Biochemist: This site on a NUDIX domain-containing protein from an unclassified Micromonospora mixes greasy side chains with charged groups and polar backbone. How does a nanobody cover the former without stranding the latter away from water?

Target: MTRVRAAAGVLLRDQTGRVLLVHPVYKDVWEVPGATVEPDESPADACTREIREELGLSIPAGALLCVDWVPASPPWDGGLMFVFDGGVLTADQIAAMRLCPDELDGFQFVEPGRLDEVLIPDWLGGSP

Starting nanobody: EVQLVESGGGLVQAGGSLRLSCAASGSLSNVYLTGWYRQAPGKQRVVVASIYDNGITEYSNSVKGRFTISRDNAKNTVYLQMNSLKPEDTAVYYCWLLYSNGKGYWGQGTQVTVSS

Predicted structure:
């Protein structure tokens, strides 16, 4: 029986159409908000949990947008990344956002056409 | 460490106008999102108006068409023009800035009282 790791990420936009990226304290990359899927947890539930834990927002995971293979890059063993639509944040939701300081030290909203100028996880690097 | 000072509040008759100003001690050039909130006595603080760094604005339904938010980066100041004021607009008004690095700052608030 083949076993692979699973991670869940979320695509969140602002009212200007820009995409939310976060900067983890433990690595020097910009990525969509996301977490490893825990035992007995669906990728959608992991997405909703991550939004609450790392951003302080209560937003349910929306439609599944894509699934991509993310190759091993120690300490990551490789696996599947499930990316969900998180919808469009209002200014009030952005003002209520609270980054978990143990996990994140920054955020930015990036124009979709400029995503290749910012360090993005492998799942975005596979996109045309 | 950025300080925000609101001014322009006061007592006004219903139907009147006020212009609130929010002076920032730091530059507005890296402010991603800024706006005005208000808190009426015994109620939660709620959004009134917001403006993004690209000029897109958002207004609550209760103020749309009557209030106008703007920003003047040269003066490090955010404005709220309030027209056709109603008694239900009575509240403490707070300005708020969010920098692109995720740091947010609130002002001390300015009282607006609209008499009937």
């Amino acid at each position: 029986m083949t076993r692979v790791r699973a991670a869940a990420g979320v695509l969140l936009r602002d009212q200007t159409g820009r995409v939310l990226l976060v900067h983890p304290v433990y690595k020097d990359v910009w990525e969509v908000p996301g977490a490893t899927v825990e035992p007995d947890e669906s990728p959608a539930d992991a997405c909703t949990r991550e939004i609450r834990e790392e951003l302080g927002l209560s937003i349910p995971a929306g439609a599944l947008l894509c699934v991509d293979w993310v190759p091993a890059s120690p300490p990551w063993d490789g696996g599947l990344m499930f990316v969900f639509d998180g919808g469009v944040l209002t200014a009030d939701q952005i003002a209520a956002m609270r980054l978990c300081p143990d996990e994140l030290d920054g955020f930015q909203f990036v124009e979709p056409g400029r995503l290749d100028e910012v360090l993005i996880p492998d799942w975005l690097g596979g996109s045309p | 460490e950025v300080q925000l000072v609101e001014s322009g509040g006061g007592l006004v008759q219903a139907g009147g106008s006020l212009r609130l100003s929010c002076a920032a001690s730091g530059s507005l050039s890296n402010v991603y999102l800024t706006g005005w909130y208000r808190q009426a006595p015994g109620k939660q603080r709620v959004v009134v108006a917001s403006i993004y760094d690209n000029g897109i604005t958002e207004y609550s339904n209760s103020v749309k068409g009557r209030f106008t938010i703007s920003r003047d980066n040269a003066k490090n100041t955010v404005y709220l023009q309030m027209n056709s004021l109603k008694p239900e607009d009575t509240a403490v008004y707070y300005c708020w800035l969010l920098y692109s690095n995720g740091k947010g700052y609130w002002g001390q608030g300015t009282q607006v009282t609209v008499s009937s």

Structural biologist: The structures and binding outcomes here are all predictions, with no affinity measurements behind them. Numbering is sequential along each chain, rather than by an antibody scheme. Each design mutates the incumbent, the best nanobody so far.

Biochemist: Take Asp53Pro, Ile56Val and Ser100Gly. In CDR2, Asp53 forms a salt bridge with target Arg18, and Ile56 rests on target Thr16. Ser100, in CDR3, grazes target Phe107 and Gln108.

Structural biologist: Predicted affinity decreases sharply, and no reliable pose emerges. Proline cannot make the salt bridge, but the three effects are inseparable.

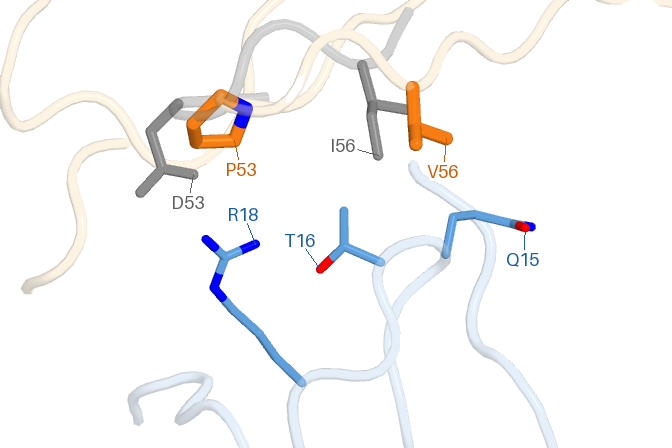
Asp53Pro and Ile56Val near target Gln15, Thr16 and Arg18, with old side chains gray, new ones orange and target residues blue. Throughout, dashed lines are the polar contacts of just the one model drawn; the discussion ignores those that don't recur across predictions.

Biochemist: And Asn101Ser? That CDR3 asparagine brushes target Asp105, Gly106 and Phe107.

Structural biologist: The modelled interface improves, making this the incumbent. Ser101 stays peripheral, but neighbouring Ser100 gains a backbone-to-backbone hydrogen bond with target Phe107. Perhaps the smaller residue lets the loop settle against that strand.

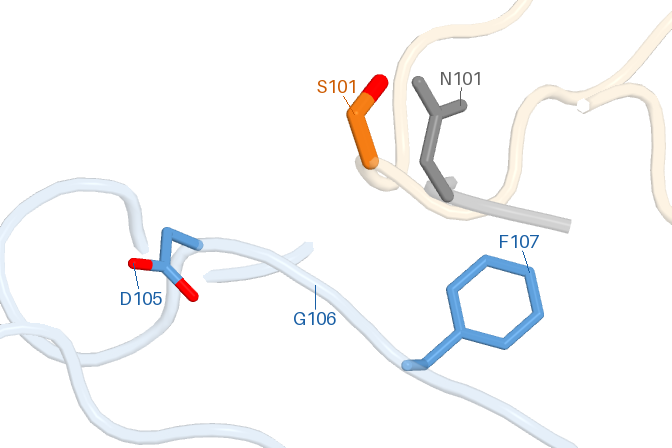
Asn101Ser beside target Asp105, Gly106 and Phe107.

Biochemist: What about Leu98Arg with Ser100Gly? Both are in CDR3, with Leu98 lying against target Phe107 and Ser100 bonding to its backbone.

Structural biologist: This is a far poorer predicted binder, with no dependable pose. Burying a charge at a hydrophobic contact could be costly.

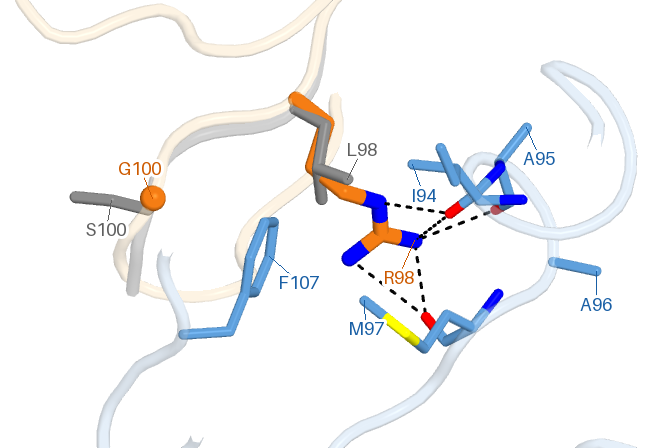
Leu98Arg and Ser100Gly with target Ile94, Ala95, Met97 and Phe107.

Biochemist: And Ser100Gly alone, at that backbone bond?

Structural biologist: Predicted affinity holds steady, and the incumbent stays. Glycine keeps the bond, which needs no side chain. That implicates Leu98Arg in the previous design.

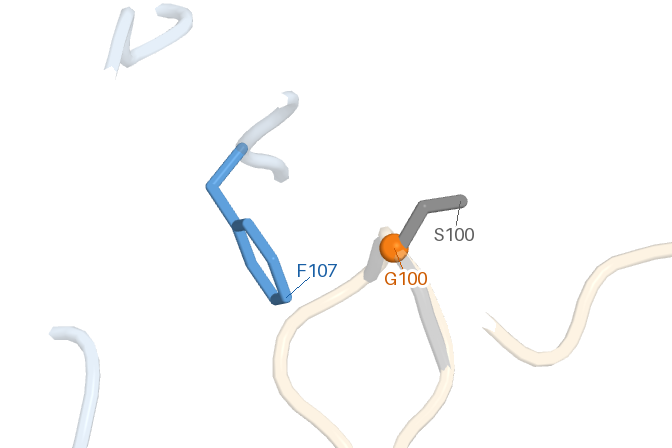
Ser100Gly beside target Phe107.

Biochemist: What does Asp53Tyr do, replacing the partner of target Arg18?

Structural biologist: It is predicted to bind much more weakly. Tyrosine lies against Arg18 and hydrogen-bonds to it, but probably cannot substitute for the negative charge. Contacts shift elsewhere too, with framework Tyr37 losing its hydrogen bond to target Asp92.

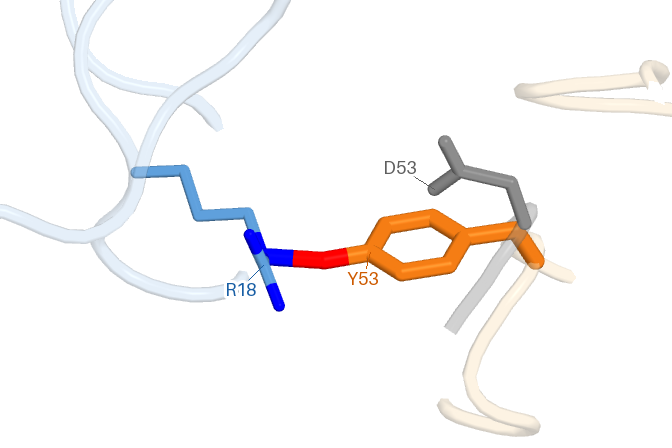
Asp53Tyr beside target Arg18.

Biochemist: Next come Leu33Val and Gly104His. Leu33, in CDR1, sits on the target's helical Ala91 and Ile94, while Gly104, in CDR3, has no lasting contact.

Structural biologist: Predicted affinity increases, and both are carried forward. Val33 only skims Ile94, but His104 meets target Ala95 and Arg98, hydrogen-bonding to Arg98 and the backbones of Ala95 and Met97. That new foothold plausibly outweighs contacts lost elsewhere, although neither mutation is isolated.

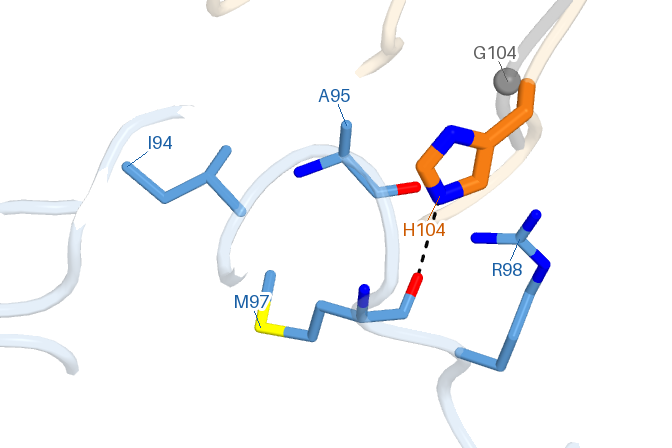
Gly104His with target Ile94, Ala95, Met97 and Arg98.

Biochemist: In CDR2, consider Tyr52Leu, Ile56Thr and Glu58Asp. Tyr52 now just brushes target Gln15, Arg18 and Ile94, Ile56 contacts target Thr16, and Glu58 leans on Gln15.

Structural biologist: The trio is predicted to bind more tightly and becomes the incumbent. Leu52 settles on Gln15, Thr56 keeps the Thr16 contact, and Asp58 draws back. Smaller side chains may suit this polar loop.

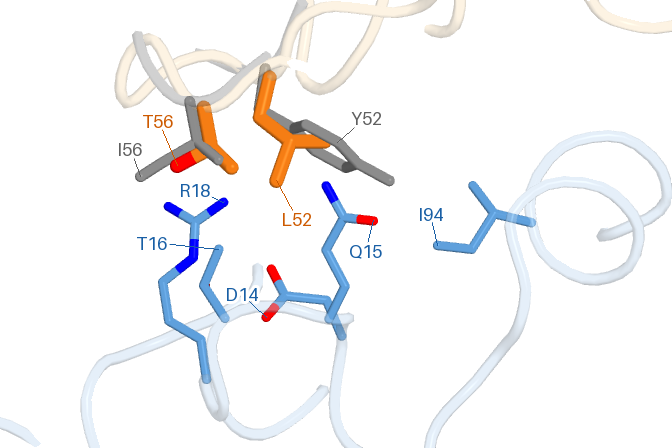
Tyr52Leu and Ile56Thr with target Asp14, Gln15, Thr16 and Arg18.

Biochemist: How about Asp53Tyr with Ser100Asp, at the salt bridge to target Arg18 and the backbone bond to target Phe107?

Structural biologist: Predicted affinity decreases steeply, leaving no trustworthy pose. Asp53Tyr was already damaging alone, so this says little about Asp100.

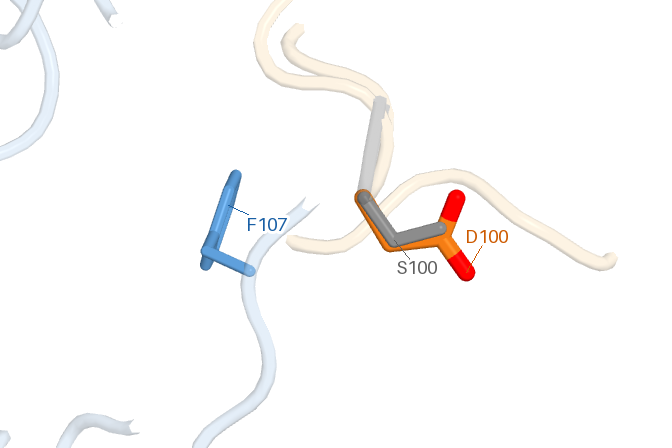
Ser100Asp beside target Phe107.

Biochemist: And Tyr99Arg with His104Asp? Tyr99, in CDR3, skims target Phe107. His104 contacts target Ala95 and hydrogen-bonds to target Arg98 and the Met97 backbone.

Structural biologist: The modelled interface deteriorates. Arg99 remains marginal, and Asp104 hardly reaches Arg98 despite their opposite charges. Losing histidine's packing and hydrogen bonds is the likelier cause.

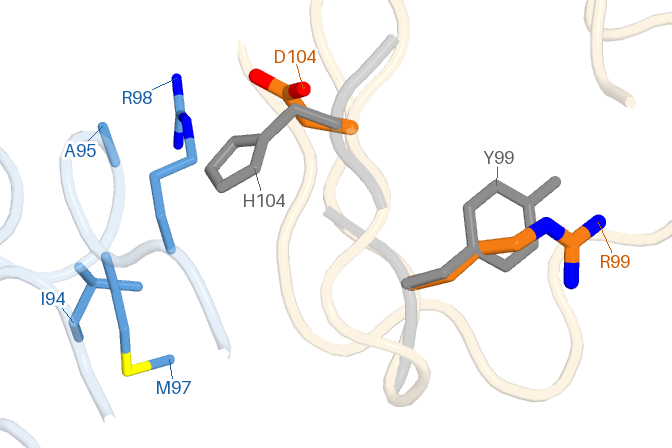
His104Asp and Tyr99Arg with target Ala95, Met97 and Arg98.

Biochemist: Suppose Asp53Tyr joins Thr56Ile and Tyr99His. Asp53 pairs with target Arg18, Thr56 touches target Thr16, and Tyr99 grazes target Phe107.

Structural biologist: That is a much poorer predicted binder. Ile56 and His99 keep their predecessors' contacts, while Tyr53 again hydrogen-bonds to Arg18 without balancing its charge, the probable trouble.

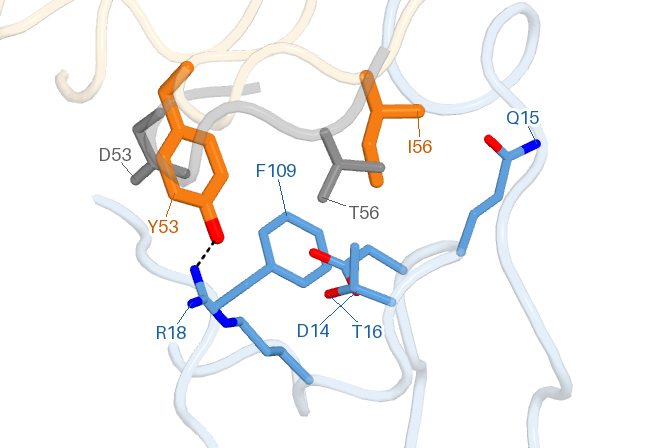
Asp53Tyr and Thr56Ile with target Gln15, Thr16 and Arg18.

Biochemist: What of Tyr32Phe and Leu52Val? Tyr32, in CDR1, hydrogen-bonds to target Asp14 and nestles against target Ile94, Phe107 and Phe109. Leu52 rests on target Gln15.

Structural biologist: The pair is predicted to bind far more weakly. Phe32 keeps the hydrophobic contacts but has no hydroxyl for Asp14, and the shorter Val52 loses Gln15. Either loss could matter.

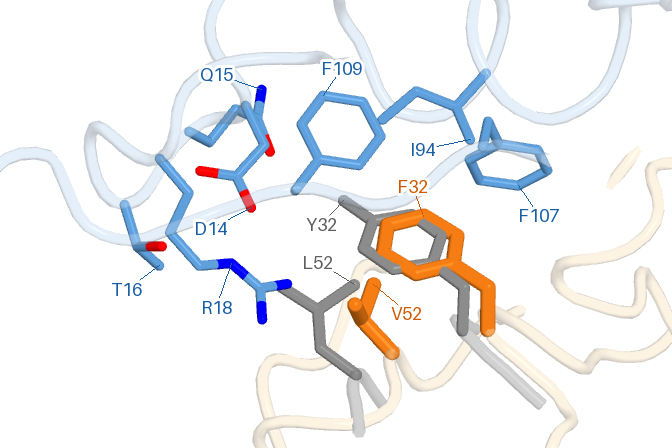
Tyr32Phe and Leu52Val with target Asp14, Gln15, Ile94, Phe107 and Phe109.

Biochemist: In CDR3, take Trp96Tyr and Leu98Tyr, where Trp96 covers target Ala95 and Leu98 meets target Phe107.

Structural biologist: The modelled interface deteriorates badly. Tyr98 reaches target Ile94, Ala95 and Met97 as well as Phe107, even bonding to the Met97 backbone. Yet Tyr96 loses steady contact, and His104 comes off Ala95. The larger residue at 98 may crowd its neighbours out.

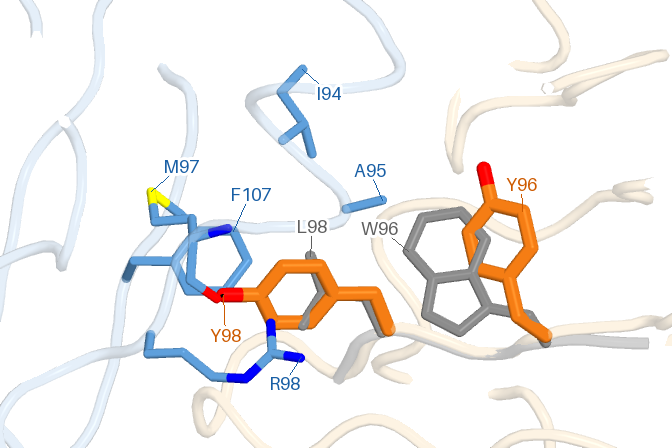
Trp96Tyr and Leu98Tyr with target Ile94, Ala95, Met97 and Phe107.

Biochemist: And Val33Ile with Thr34Ala in CDR1? Val33 brushes target Ile94, and Thr34 makes no stable contact.

Structural biologist: This is a better predicted binder, so it takes over as incumbent. Neither position gains contacts, but Tyr37 recovers its bond to target Asp92, and Trp96 its packing on Ile94. The effect seems indirect, perhaps through how the binder's side chains fit together.

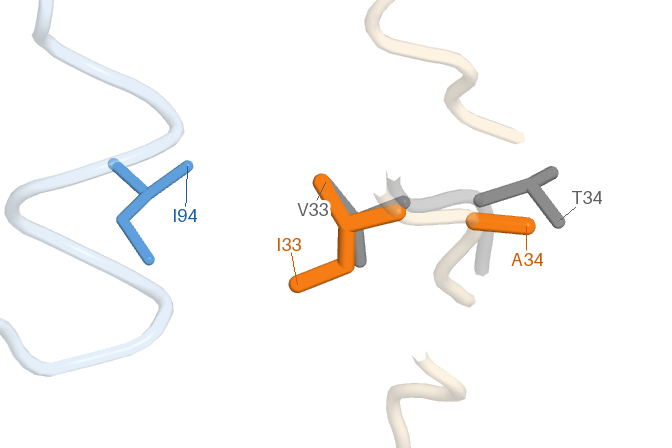
Val33Ile and Thr34Ala near target Ile94.

Biochemist: What about Ser100Trp, at the backbone bond to target Phe107?

Structural biologist: Predicted affinity is essentially unchanged, so serine stays. Tryptophan keeps the bond and adds packing on target Phe107 and Gln108, with no evident benefit.

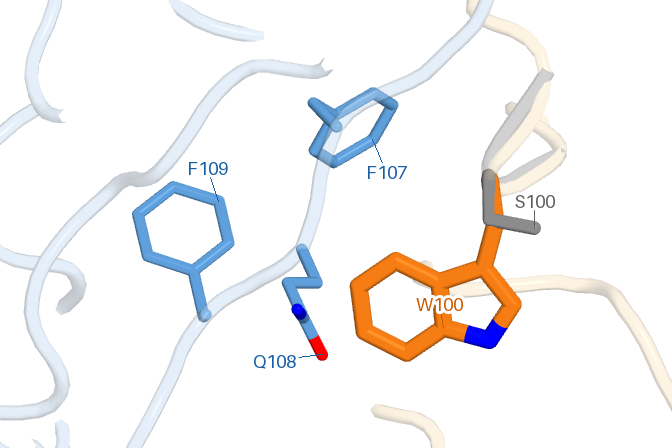
Ser100Trp with target Phe107, Gln108 and Phe109.

Biochemist: Then Tyr32Ser, Thr56Leu and Ser101Asp. Tyr32 links target Asp14 to the hydrophobic patch, Thr56 contacts target Gln15 and Thr16, and Ser101 skims target Leu99, Asp105 and Gly106.

Structural biologist: Predicted affinity decreases greatly. Leu56 and Asp101 retain those contacts, but Ser32 reaches only target Phe107, and the binder's Tyr37, Leu52 and Trp96 each lose an interaction. Removing Tyr32's ring and its bond to Asp14 is my main suspect, though Asp101 also brings a like charge near Asp105.

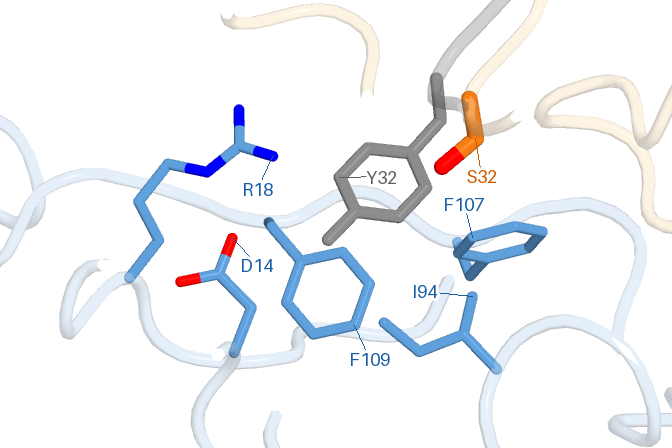
Tyr32Ser with target Asp14, Ile94, Phe107 and Phe109.

Biochemist: How do Ile33Leu, Leu52Ile and His104Trp fare? Ile33 grazes target Ile94, Leu52 contacts target Gln15, and His104 engages target Ala95, Met97 and Arg98.

Structural biologist: Together they make a far poorer predicted binder. Leu33 gains packing on Ile94 and Ala95, but Ile52 leaves Gln15, and Trp104 merely lies against Arg98 without hydrogen bonds. The Tyr37 bond and Trp96's contact with Ile94 also go, so the damage may be shared.

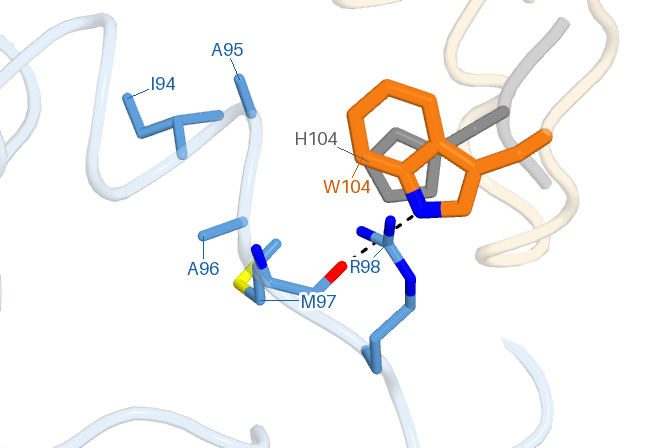
His104Trp with target Ala95, Met97 and Arg98.

Biochemist: And Ser101Gly with Lys103Gln in CDR3? Ser101 brushes target Leu99, Asp105 and Gly106, while Lys103 has no steady partner.

Structural biologist: The modelled interface is about as good as before, and the incumbent stands. Both replacements remain peripheral, which probably explains the tolerance.

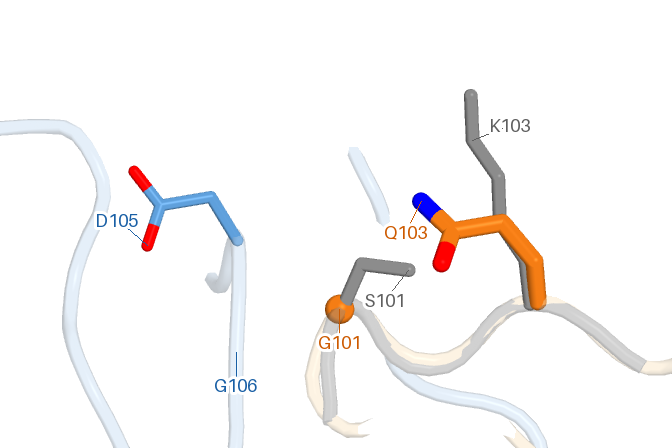
Ser101Gly and Lys103Gln near target Asp105 and Gly106.

Biochemist: What about Thr57Gln and Ser100Ala? Thr57, in CDR2, just reaches target Gln15, and Ser100 bonds to target Phe107's backbone.

Structural biologist: Predicted affinity hardly moves, and neither is kept. Gln57 stays marginal, and alanine preserves the backbone bond.

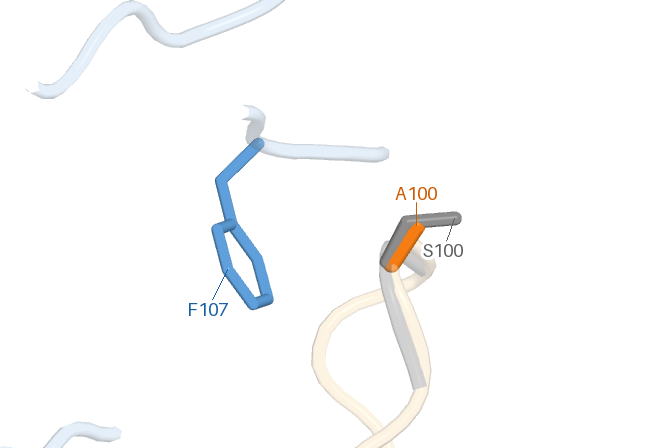
Ser100Ala beside target Phe107.

Biochemist: Which design is best overall?

Structural biologist: The one with Leu33Ile, Thr34Ala, Tyr52Leu, Ile56Thr, Glu58Asp, Asn101Ser and Gly104His. It is predicted to bind far more tightly than the start, with a confidently modelled interface.

Final nanobody: EVQLVESGGGLVQAGGSLRLSCAASGSLSNVYIAGWYRQAPGKQRVVVASILDNGTTDYSNSVKGRFTISRDNAKNTVYLQMNSLKPEDTAVYYCWLLYSSGKHYWGQGTQVTVSS

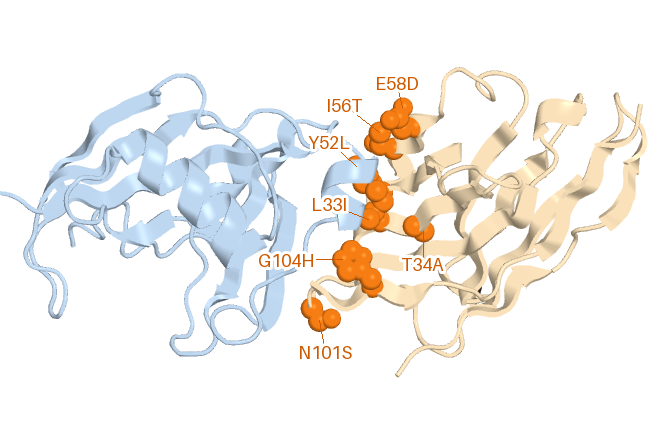
The final complex, with the target pale blue, the binder pale orange and side chains that differ from the start as orange spheres.

Biochemist: So what does this target want?

Structural biologist: The predictions favor a hydrophobic centre ringed by matched polar partners. Binder Tyr32 offers a ring to target Ile94, Phe107 and Phe109 and a hydroxyl to Asp14, while binder Trp96 and Leu98 cover Ile94, Ala95 and Phe107. Around them, they favor Asp53 opposite target Arg18, Tyr37 bonding to target Asp92, His104 engaging target Met97 and Arg98, and modestly sized Leu52, Thr56 and Asp58 along target Gln15 and Thr16. Position 100 works through its backbone, accepting glycine, alanine, serine or tryptophan, with a small residue favored at 101.

The clearest things to avoid are losing the negative charge at 53 and putting arginine at 98. Designs replacing Tyr32, Leu52, Trp96 or His104 also lose predicted affinity, though always alongside other mutations. Extra contacts alone do not ensure a better predicted binder.